# Designing a minibinder against a bacterial MoaD/ThiS family protein

The target is a MoaD/ThiS family protein from bacteria.

Target sequence: MVEVKVTFVGLIQRVVGRREEAIRLPQEATLESLIGELVSRYGRELEERLLENGELAAHATVLVNGQNALNCGGLKTRLDEGSPNQVEIVLLGPPLMGG

Starting binder sequence: MLSPEKERELEIILRALPSLVKYLQKKGMSQDEIIQQVRESLEENGDDDLAPEVIEKIKKLMA

This is the structural model for those sequences.
């Protein structure tokens, strides 16, 4: 098992209701594994904000240990390096009703 | 003076901005439009106290 510390910044806090959370994932975990767990906990509203056409949404910034996931492995970015891994999810618009 | 919690959130936002600004520029948004969207997002989340530094960073990134 690996532990991931997830920090929620911006409008995503309205979906989740908290600033941060520790999540334990299987040893082979990727960002996709983490997002799947978050969707399981918080539902479709989180999914719609983080995913677009089965990929990370470009308007939501996901940093894995300080690096934008879109610039490394996207959903396949490994989270099994070190413990805890830090994932920061930032959503600075568009508003929930579109934009 | 920002609380420690807000200081940490500001740091995270500032690290995320280069990618966000690049994406929004690619979508054809002007500096003013990008600033407006980000300002509204911060205000909606109760983070308007972060806006000055965030807006300054946006201007630097687009300079």
């Amino acid at each position: 098992m690996v532990e991931v510390k997830v920090t929620f910044v911006g409008l995503i806090q309205r979906v989740v209701g908290r600033r941060e959370e520790a999540i334990r994932l299987p040893q082979e975990a990727t960002l996709e594994s983490l997002i799947g767990e978050l969707v399981s906990r918080y539902g479709r509203e989180l999914e719609e904000r983080l995913l677009e056409n089965g990929e990370l949404a470009a308007h939501a910034t996901v940093l894995v240990n300080g690096q934008n996931a879109l610039n490394c492995g996207g959903l396949k970015t490994r989270l099994d390096e070190g413990s805890p891994n830090q994932v920061e999810i930032v959503l600075l618009g568009p508003p929930l009703m579109g934009g | 003076m920002l609380s420690p919690e807000k200081e940490r959130e500001l740091e995270i936002i500032l690290r995320a901005l280069p990618s966000l600004v690049k994406y929004l520029q690619k979508k054809g948004m002007s500096q003013d439009e990008i600033i407006q969207q980000v300002r509204e997002s911060l205000e909606e989340n109760g983070d308007d106290d972060l806006a000055p530094e965030v807006i300054e960073k946006i201007k630097k990134l687009m300079a």

All structures and binding effects described here are computed predictions, not experimental measurements.

## Step 1: S41N, E44H and N45H

Once S41N, E44H and N45H are in the binder's second helix, predicted affinity is lower than that of the parent, the best design so far. N41 trades a backbone hydrogen bond with target G93 for one with L92. H44 gives up the glutamate's salt bridge to target R14, and H45 loses the asparagine's hydrogen bonds to target G10 and Q13, bonding to the L11 backbone instead. Any of these could contribute, and the starting design remains the parent.

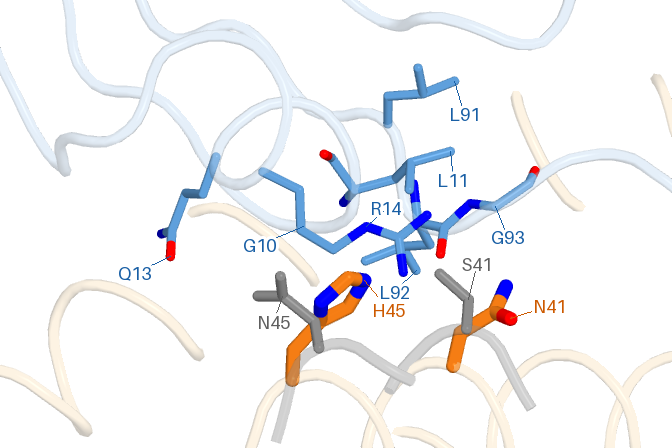
N45H and S41N near target G10, L11, Q13 and L92, with old side chains in gray, new ones in orange and target residues in blue. Here and below, any dashes link polar atoms that lie close in one sampled model; the description keeps to bonds found in a majority of the models.

## Step 2: A16F, V38F and E44T

If the binder undergoes A16F, V38F and E44T, its complex is predicted to form far less readily. No reliable bound arrangement emerges, so there are no new contacts to read. In the parent, A16 rests against target T61 and V90, V38 grazes L92, and E44 pairs with R14. Crowding by either phenylalanine is plausible but unproven, and the set is dropped.

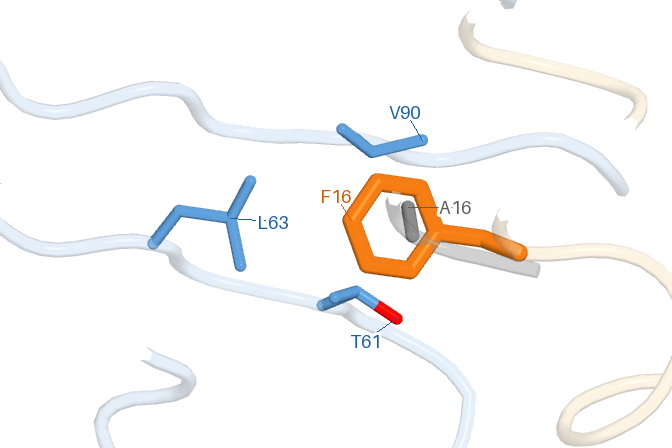
A16F beside target T61, L63 and V90.

## Step 3: E44Q

E44Q is expected to leave binding about as it is. The neutral amide loses the salt bridge to target R14 and the packing against L11, though a backbone hydrogen bond to R14 appears. Elsewhere, binder R15 pairs with target E88, while binder S41 lets go of G93. The R14 salt bridge thus seems replaceable. The parent is unchanged.

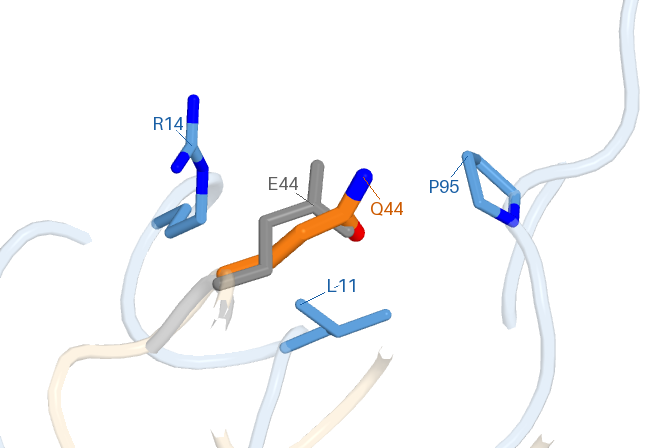
E44Q beside target L11, R14 and P95.

## Step 4: A16L

Basically, A16L pushes predicted binding sharply downward, and the binder no longer settles into a dependable position. The alanine's methyl group, on the first helix, lies directly against target T61 and V90. Leucine is also hydrophobic but much larger, which suggests that space is the constraint here. A16 stays.

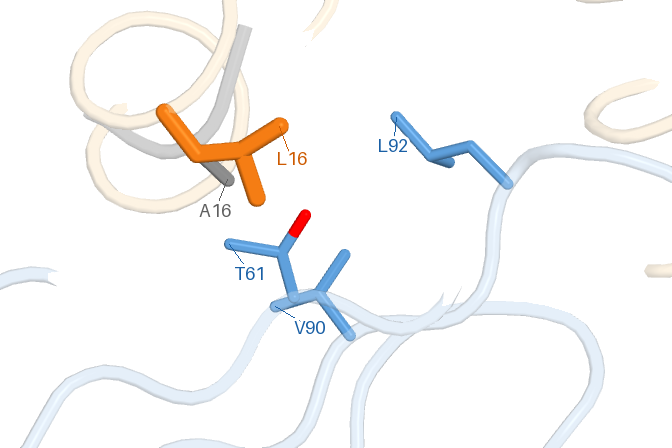
A16L beside target T61, V90 and L92.

## Step 5: I12V, L20Y and N45R

The variant with I12V, L20Y and N45R is assessed next, and its predicted binding is weaker than the parent's. The shorter V12 keeps target E88 but no longer reaches T7 or V9. R45 touches target G10 without the asparagine's hydrogen bonds, and binder R8, E9 and S41 also lose polar contacts. Y20 adds packing against target H59 and a hydrogen bond to the G93 backbone, but its own effect cannot be separated. None is retained.

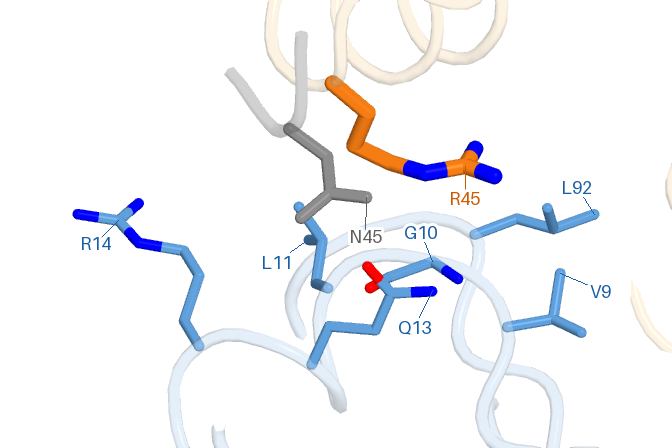
N45R near target G10, L11, Q13 and R14.

## Step 6: I13M

Once I13M is in the sequence, predicted affinity is higher. Methionine lies against the same target residues as isoleucine, V9 and L92. Elsewhere, binder R15 gains a salt bridge to target E88 and binder E44 loses its own to R14. A similar exchange brings no benefit in step 3, so the contacts do not clearly explain the gain; a flexible, unbranched chain may simply fit this hydrophobic patch better. This variant becomes the parent.

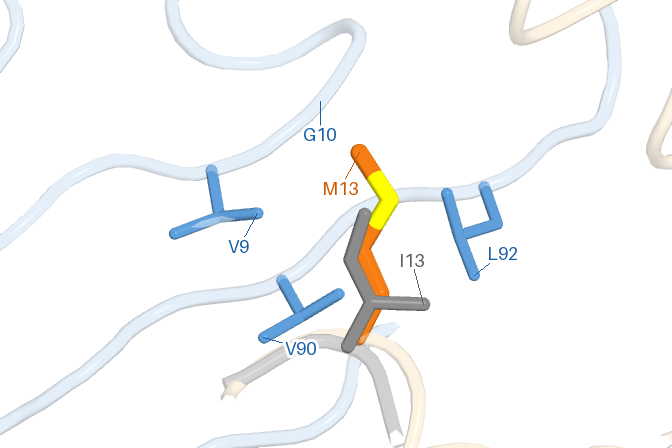
I13M beside target V9, G10, V90 and L92.

## Step 7: E9D

If the binder undergoes E9D, the modelled complex forms about as readily as before. Although shorter, aspartate does what glutamate does in the current parent: it touches target V9, hydrogen bonds to Q13 and forms a salt bridge with R19. Either acid appears to serve, and the parent keeps E9.

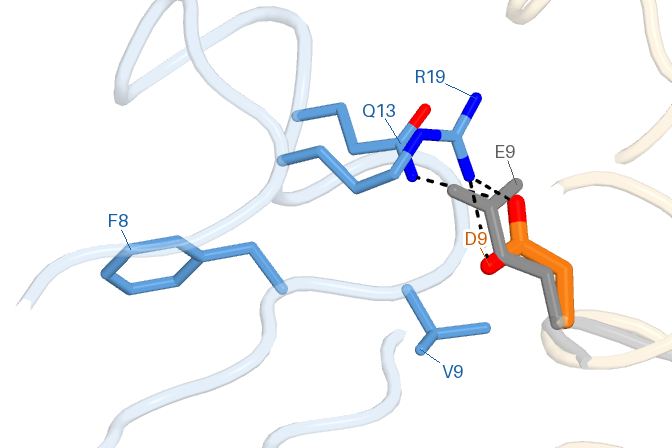
E9D beside target V9, Q13 and R19.

## Step 8: Y23D, Q37L and E44I

Together, Y23D, Q37L and E44I are expected to weaken binding. D23 still touches target A58 but lacks the ring that lay against H59. L37 meets target G93 and P94 much as glutamine does. I44 contacts target L11, R14 and P95, giving up the hydrogen bonds that the parent's E44 now makes to the L96 and M97 backbone. The lost ring or the lost bonds could be responsible, and the set is discarded.

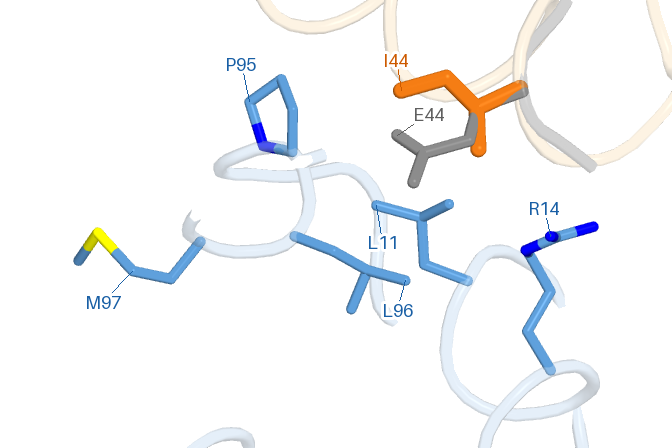
E44I near target L11, R14, P95, L96 and M97.

## Step 9: A16T

Basically, A16T pushes predicted binding downward. Threonine keeps target T61 and V90 and also reaches L63, so the added contact does not translate into a benefit. Its branched, partly polar side chain probably fits this tight site poorly, in line with the larger penalty for leucine. Alanine is retained.

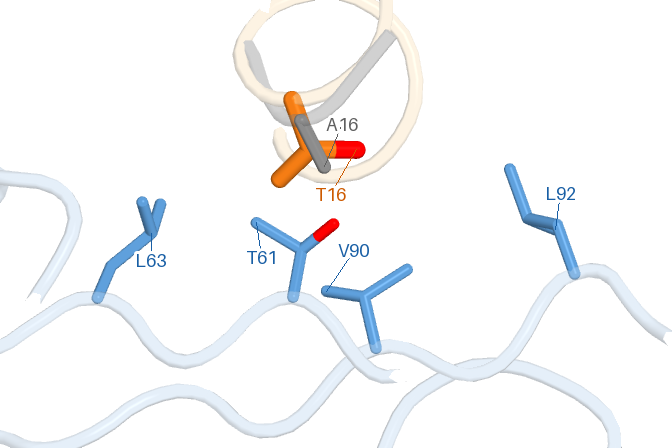
A16T beside target T61, L63, V90 and L92.

## Step 10: E9D, L20Y and E44R

The variant carrying E9D, L20Y and E44R has stronger predicted binding than the parent. D9 preserves the glutamate's contacts. Y20 keeps the leucine's packing against target H59 and L92, extends it to G93 and hydrogen bonds to that residue's backbone. R44 moves from target L11, L96 and M97 to P95, with a backbone hydrogen bond to R14.

Since E9D alone makes little difference, the gain probably involves Y20, R44 or both. All three replacements are carried forward.

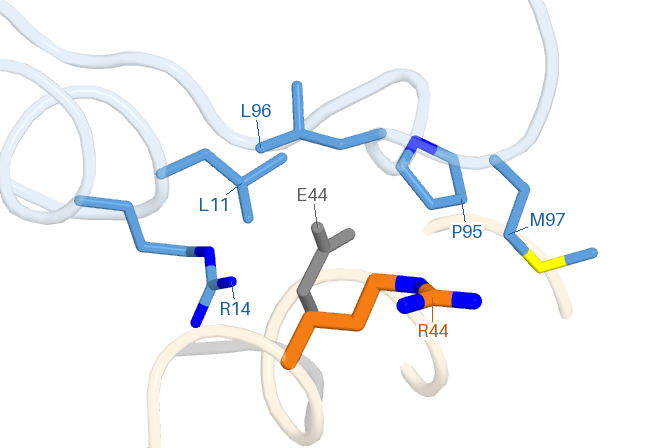
E44R near target L11, R14, P95, L96 and M97.

## Step 11: I34V

Once I34V is in the sequence, predicted affinity is essentially unchanged. Neither side chain at this position on the second helix has a lasting contact with the target, and the binder seems to tolerate losing the methyl group. The parent keeps I34.

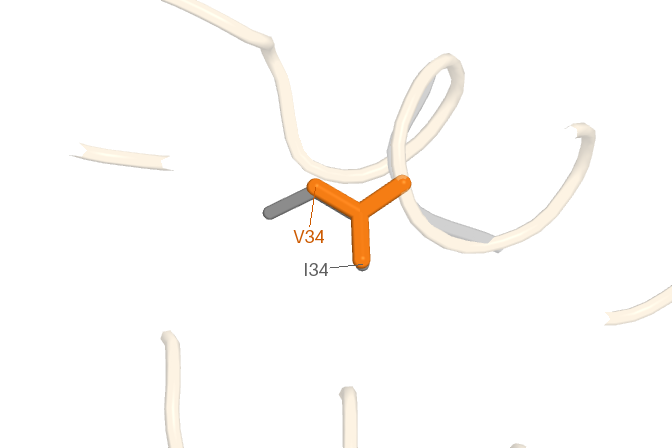
I34V, with no target residue close enough to be drawn.

## Step 12: E11R, E40D and S41G

If the binder undergoes E11R, E40D and S41G, its complex is predicted to form more readily. Binder position 11 has no persistent target contact before or after. D40 touches target P94 in place of P95. G41 gives up the serine's hydrogen bond to the target L92 backbone and only brushes the nearby surface.

Meanwhile, binder Y23, L24 and K27 all gain contact with target L96, although Y20 loses its hydrogen bond to G93. Removing the serine side chain may let the target's C-terminal tail settle against the first helix, but no replacement is isolated here. All three enter the parent.

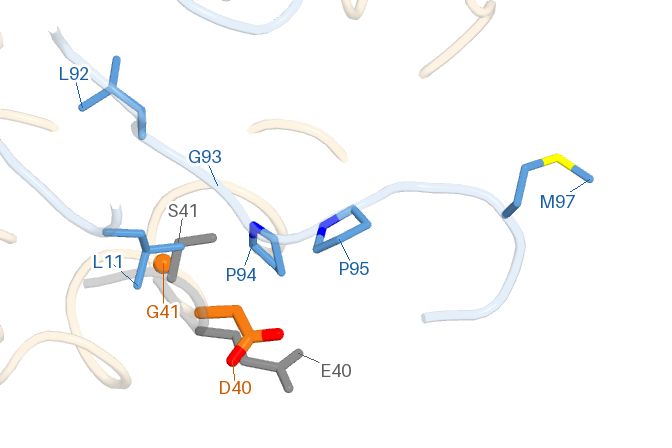
S41G and E40D near target L11, L92, G93, P94 and P95.

## Step 13: N45L

N45L is expected to weaken binding greatly. Leucine is close to asparagine in size and still rests on target G10 and L11, but it cannot hydrogen bond to the G10 backbone or to Q13. Binder D9 also loses its bond to Q13, and binder Q37 its bond to P94. This single replacement suggests that the amide anchors a polar network for which hydrophobic packing is no substitute. N45 stays.

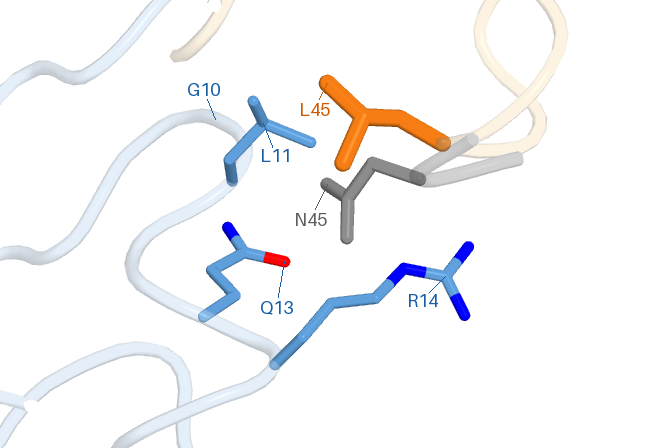
N45L beside target G10, L11, Q13 and R14.

## Step 14: Y20T, Y23I and L42I

Basically, Y20T, Y23I and L42I push predicted binding far downward. T20 hydrogen bonds to target T61 but abandons H59, L92 and G93. I23 keeps target A58 and exchanges H59 and L96 for L70, while binder L24 and K27 also leave L96. Position 42 only skims target L92 either way. Losing both broad aromatic rings is the likeliest cause, and the parent stands.

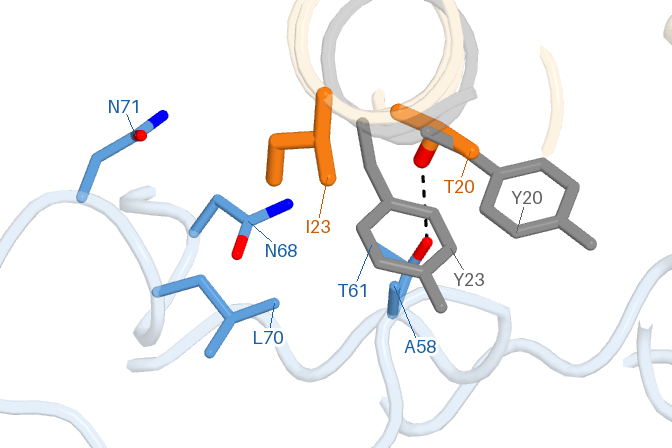
Y23I and Y20T near target A58, T61, N68 and L70, with the old binder laid onto the new pose.

## Step 15: E5N, R8D and I12E

For the variant with E5N, R8D and I12E, predicted binding is much weaker than the parent's. N5 scarcely reaches target R19, and D8 loses the arginine's salt bridge to target E20. E12 gives up packing against target T7 and V9 and puts a negative charge beside E88. Lost packing and charge repulsion probably compound each other at this end of the first helix. None is kept.

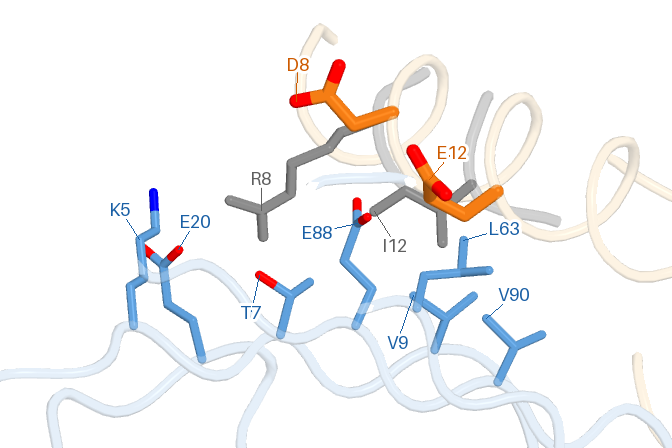
I12E and R8D near target K5, T7, V9, E20 and E88.

## Step 16: Y20H, Q37A and G41S

Once Y20H, Q37A and G41S are in the sequence, predicted affinity is lower. The smaller H20 ring keeps target L92 but loses H59 and G93. A37 gives up the glutamine's hydrogen bond to the target P94 backbone and its packing against P94 and L96. S41 regains its bond to target L92, while binder Y23, L24 and K27 all lose L96. This fits the tail explanation from step 12 without singling out glycine. The parent is retained.

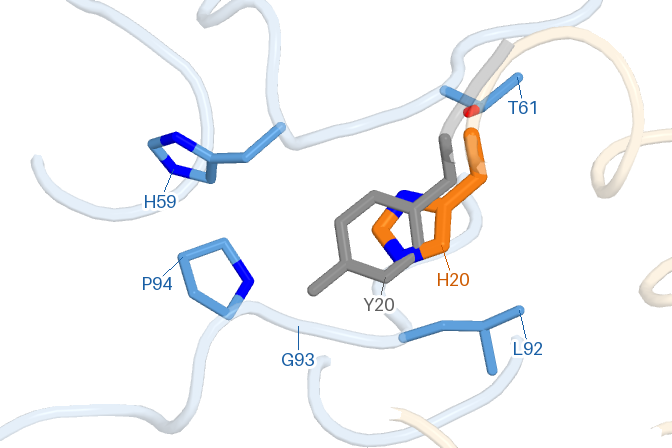
Y20H near target H59, T61, L92 and G93.

## Step 17: R8K

If the binder undergoes R8K, the complex is expected to form about as readily. Lysine preserves the salt bridge to target E20 and, like arginine, sits near the positive charge of target K5. Binder D9 loses its hydrogen bond to Q13 and binder R15 gains contact with G66, with no clear net effect. Either basic residue seems adequate, and R8 stays.

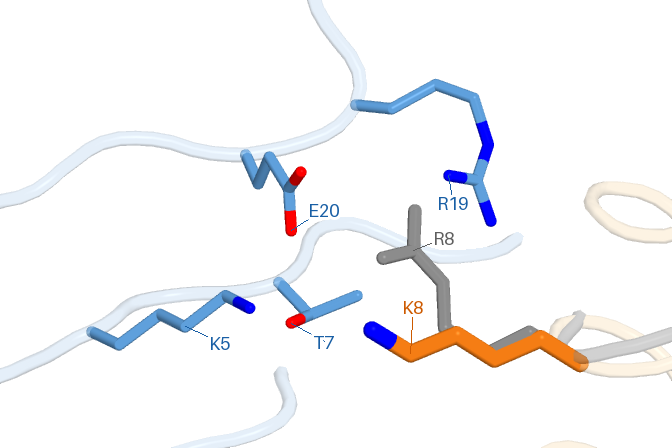
R8K beside target K5, T7, R19 and E20.

## Step 18: D47T

D47T is expected to weaken binding. The aspartate, on the binder's third helix, only grazes target G10, and threonine makes no lasting contact. More tellingly, binder N45 loses its hydrogen bonds to target G10 and Q13. D47 may therefore act indirectly, by helping to hold N45 in place, and it is retained.

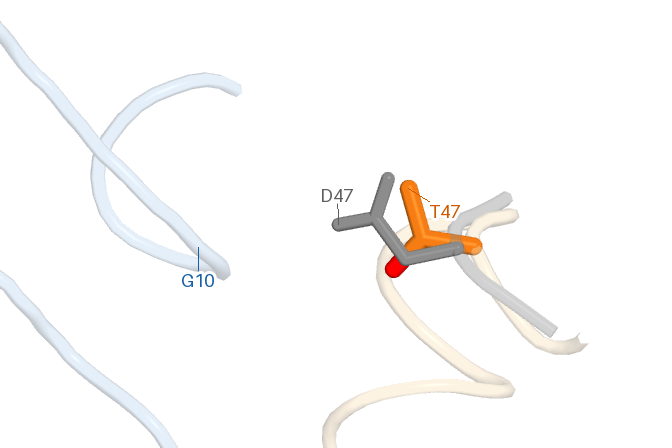
D47T near target G10.

## Step 19: R15Y, N45L and D47Y

Basically, R15Y, N45L and D47Y push predicted binding steeply downward. Y15 exchanges the salt bridge with target E88 for packing against L63 and a hydrogen bond to the G66 backbone. Y47 hydrogen bonds to target Q13 and R19, but L45 again lacks the asparagine's bonds, and binder D9 again loses Q13. N45L alone carries a large penalty, so it could account for this result, and the tyrosines evidently do not make up for it. The set is dropped.

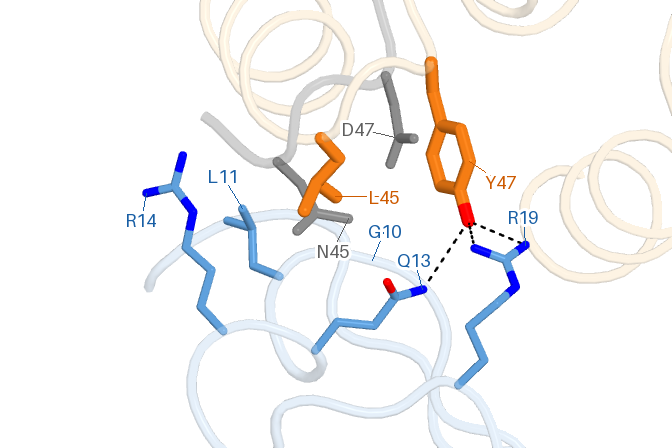
N45L and D47Y near target G10, L11, Q13, R14 and R19.

## The design with E9D, E11R, I13M, L20Y, E40D, S41G and E44R

The best design overall comes from step 12 and includes the replacements from steps 6 and 10. Its predicted binding is far better than that of the starting design, and its interface is modelled with confidence.

Final binder sequence: MLSPEKERDLRIMLRALPSYVKYLQKKGMSQDEIIQQVRDGLERNGDDDLAPEVIEKIKKLMA

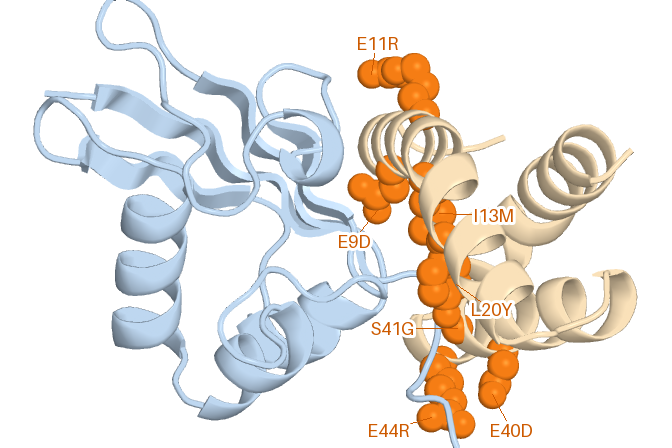
The whole final complex, with the target in pale blue, the binder in pale orange and side chains that differ from the start as orange spheres.

## What this target wants from a binder

The predictions favor a first helix that fits closely against the target's strands. Binder position 16 needs a very small side chain against target T61 and V90, with alanine preferred to threonine and especially leucine. Methionine is favored over isoleucine at position 13, against target V9 and L92. Isoleucine at 12 covers target T7, V9 and E88, although its alternatives appear only in combinations.

The clearest polar preference is for asparagine at binder position 45, bonded to target G10 and Q13 and apparently supported by binder D47. Charge matching at the edge looks more forgiving: either acid at position 9 can face target R19, and arginine or lysine at 8 can face target E20. Binder R15 pairs with target E88.

Toward the target's tail, the favored design has tyrosines at 20 and 23 covering target H59 and its surroundings, glutamine at 37 bonded to P94, and glycine at 41. Binder Y23, L24 and K27 together meet target L96. These preferences rest on grouped replacements and are less certain. Position 44 does not appear to need an acid.

The predictions argue against added bulk at 16, replacing N45 or D47, and probably against shrinking the tyrosines or placing a negative charge beside target E88.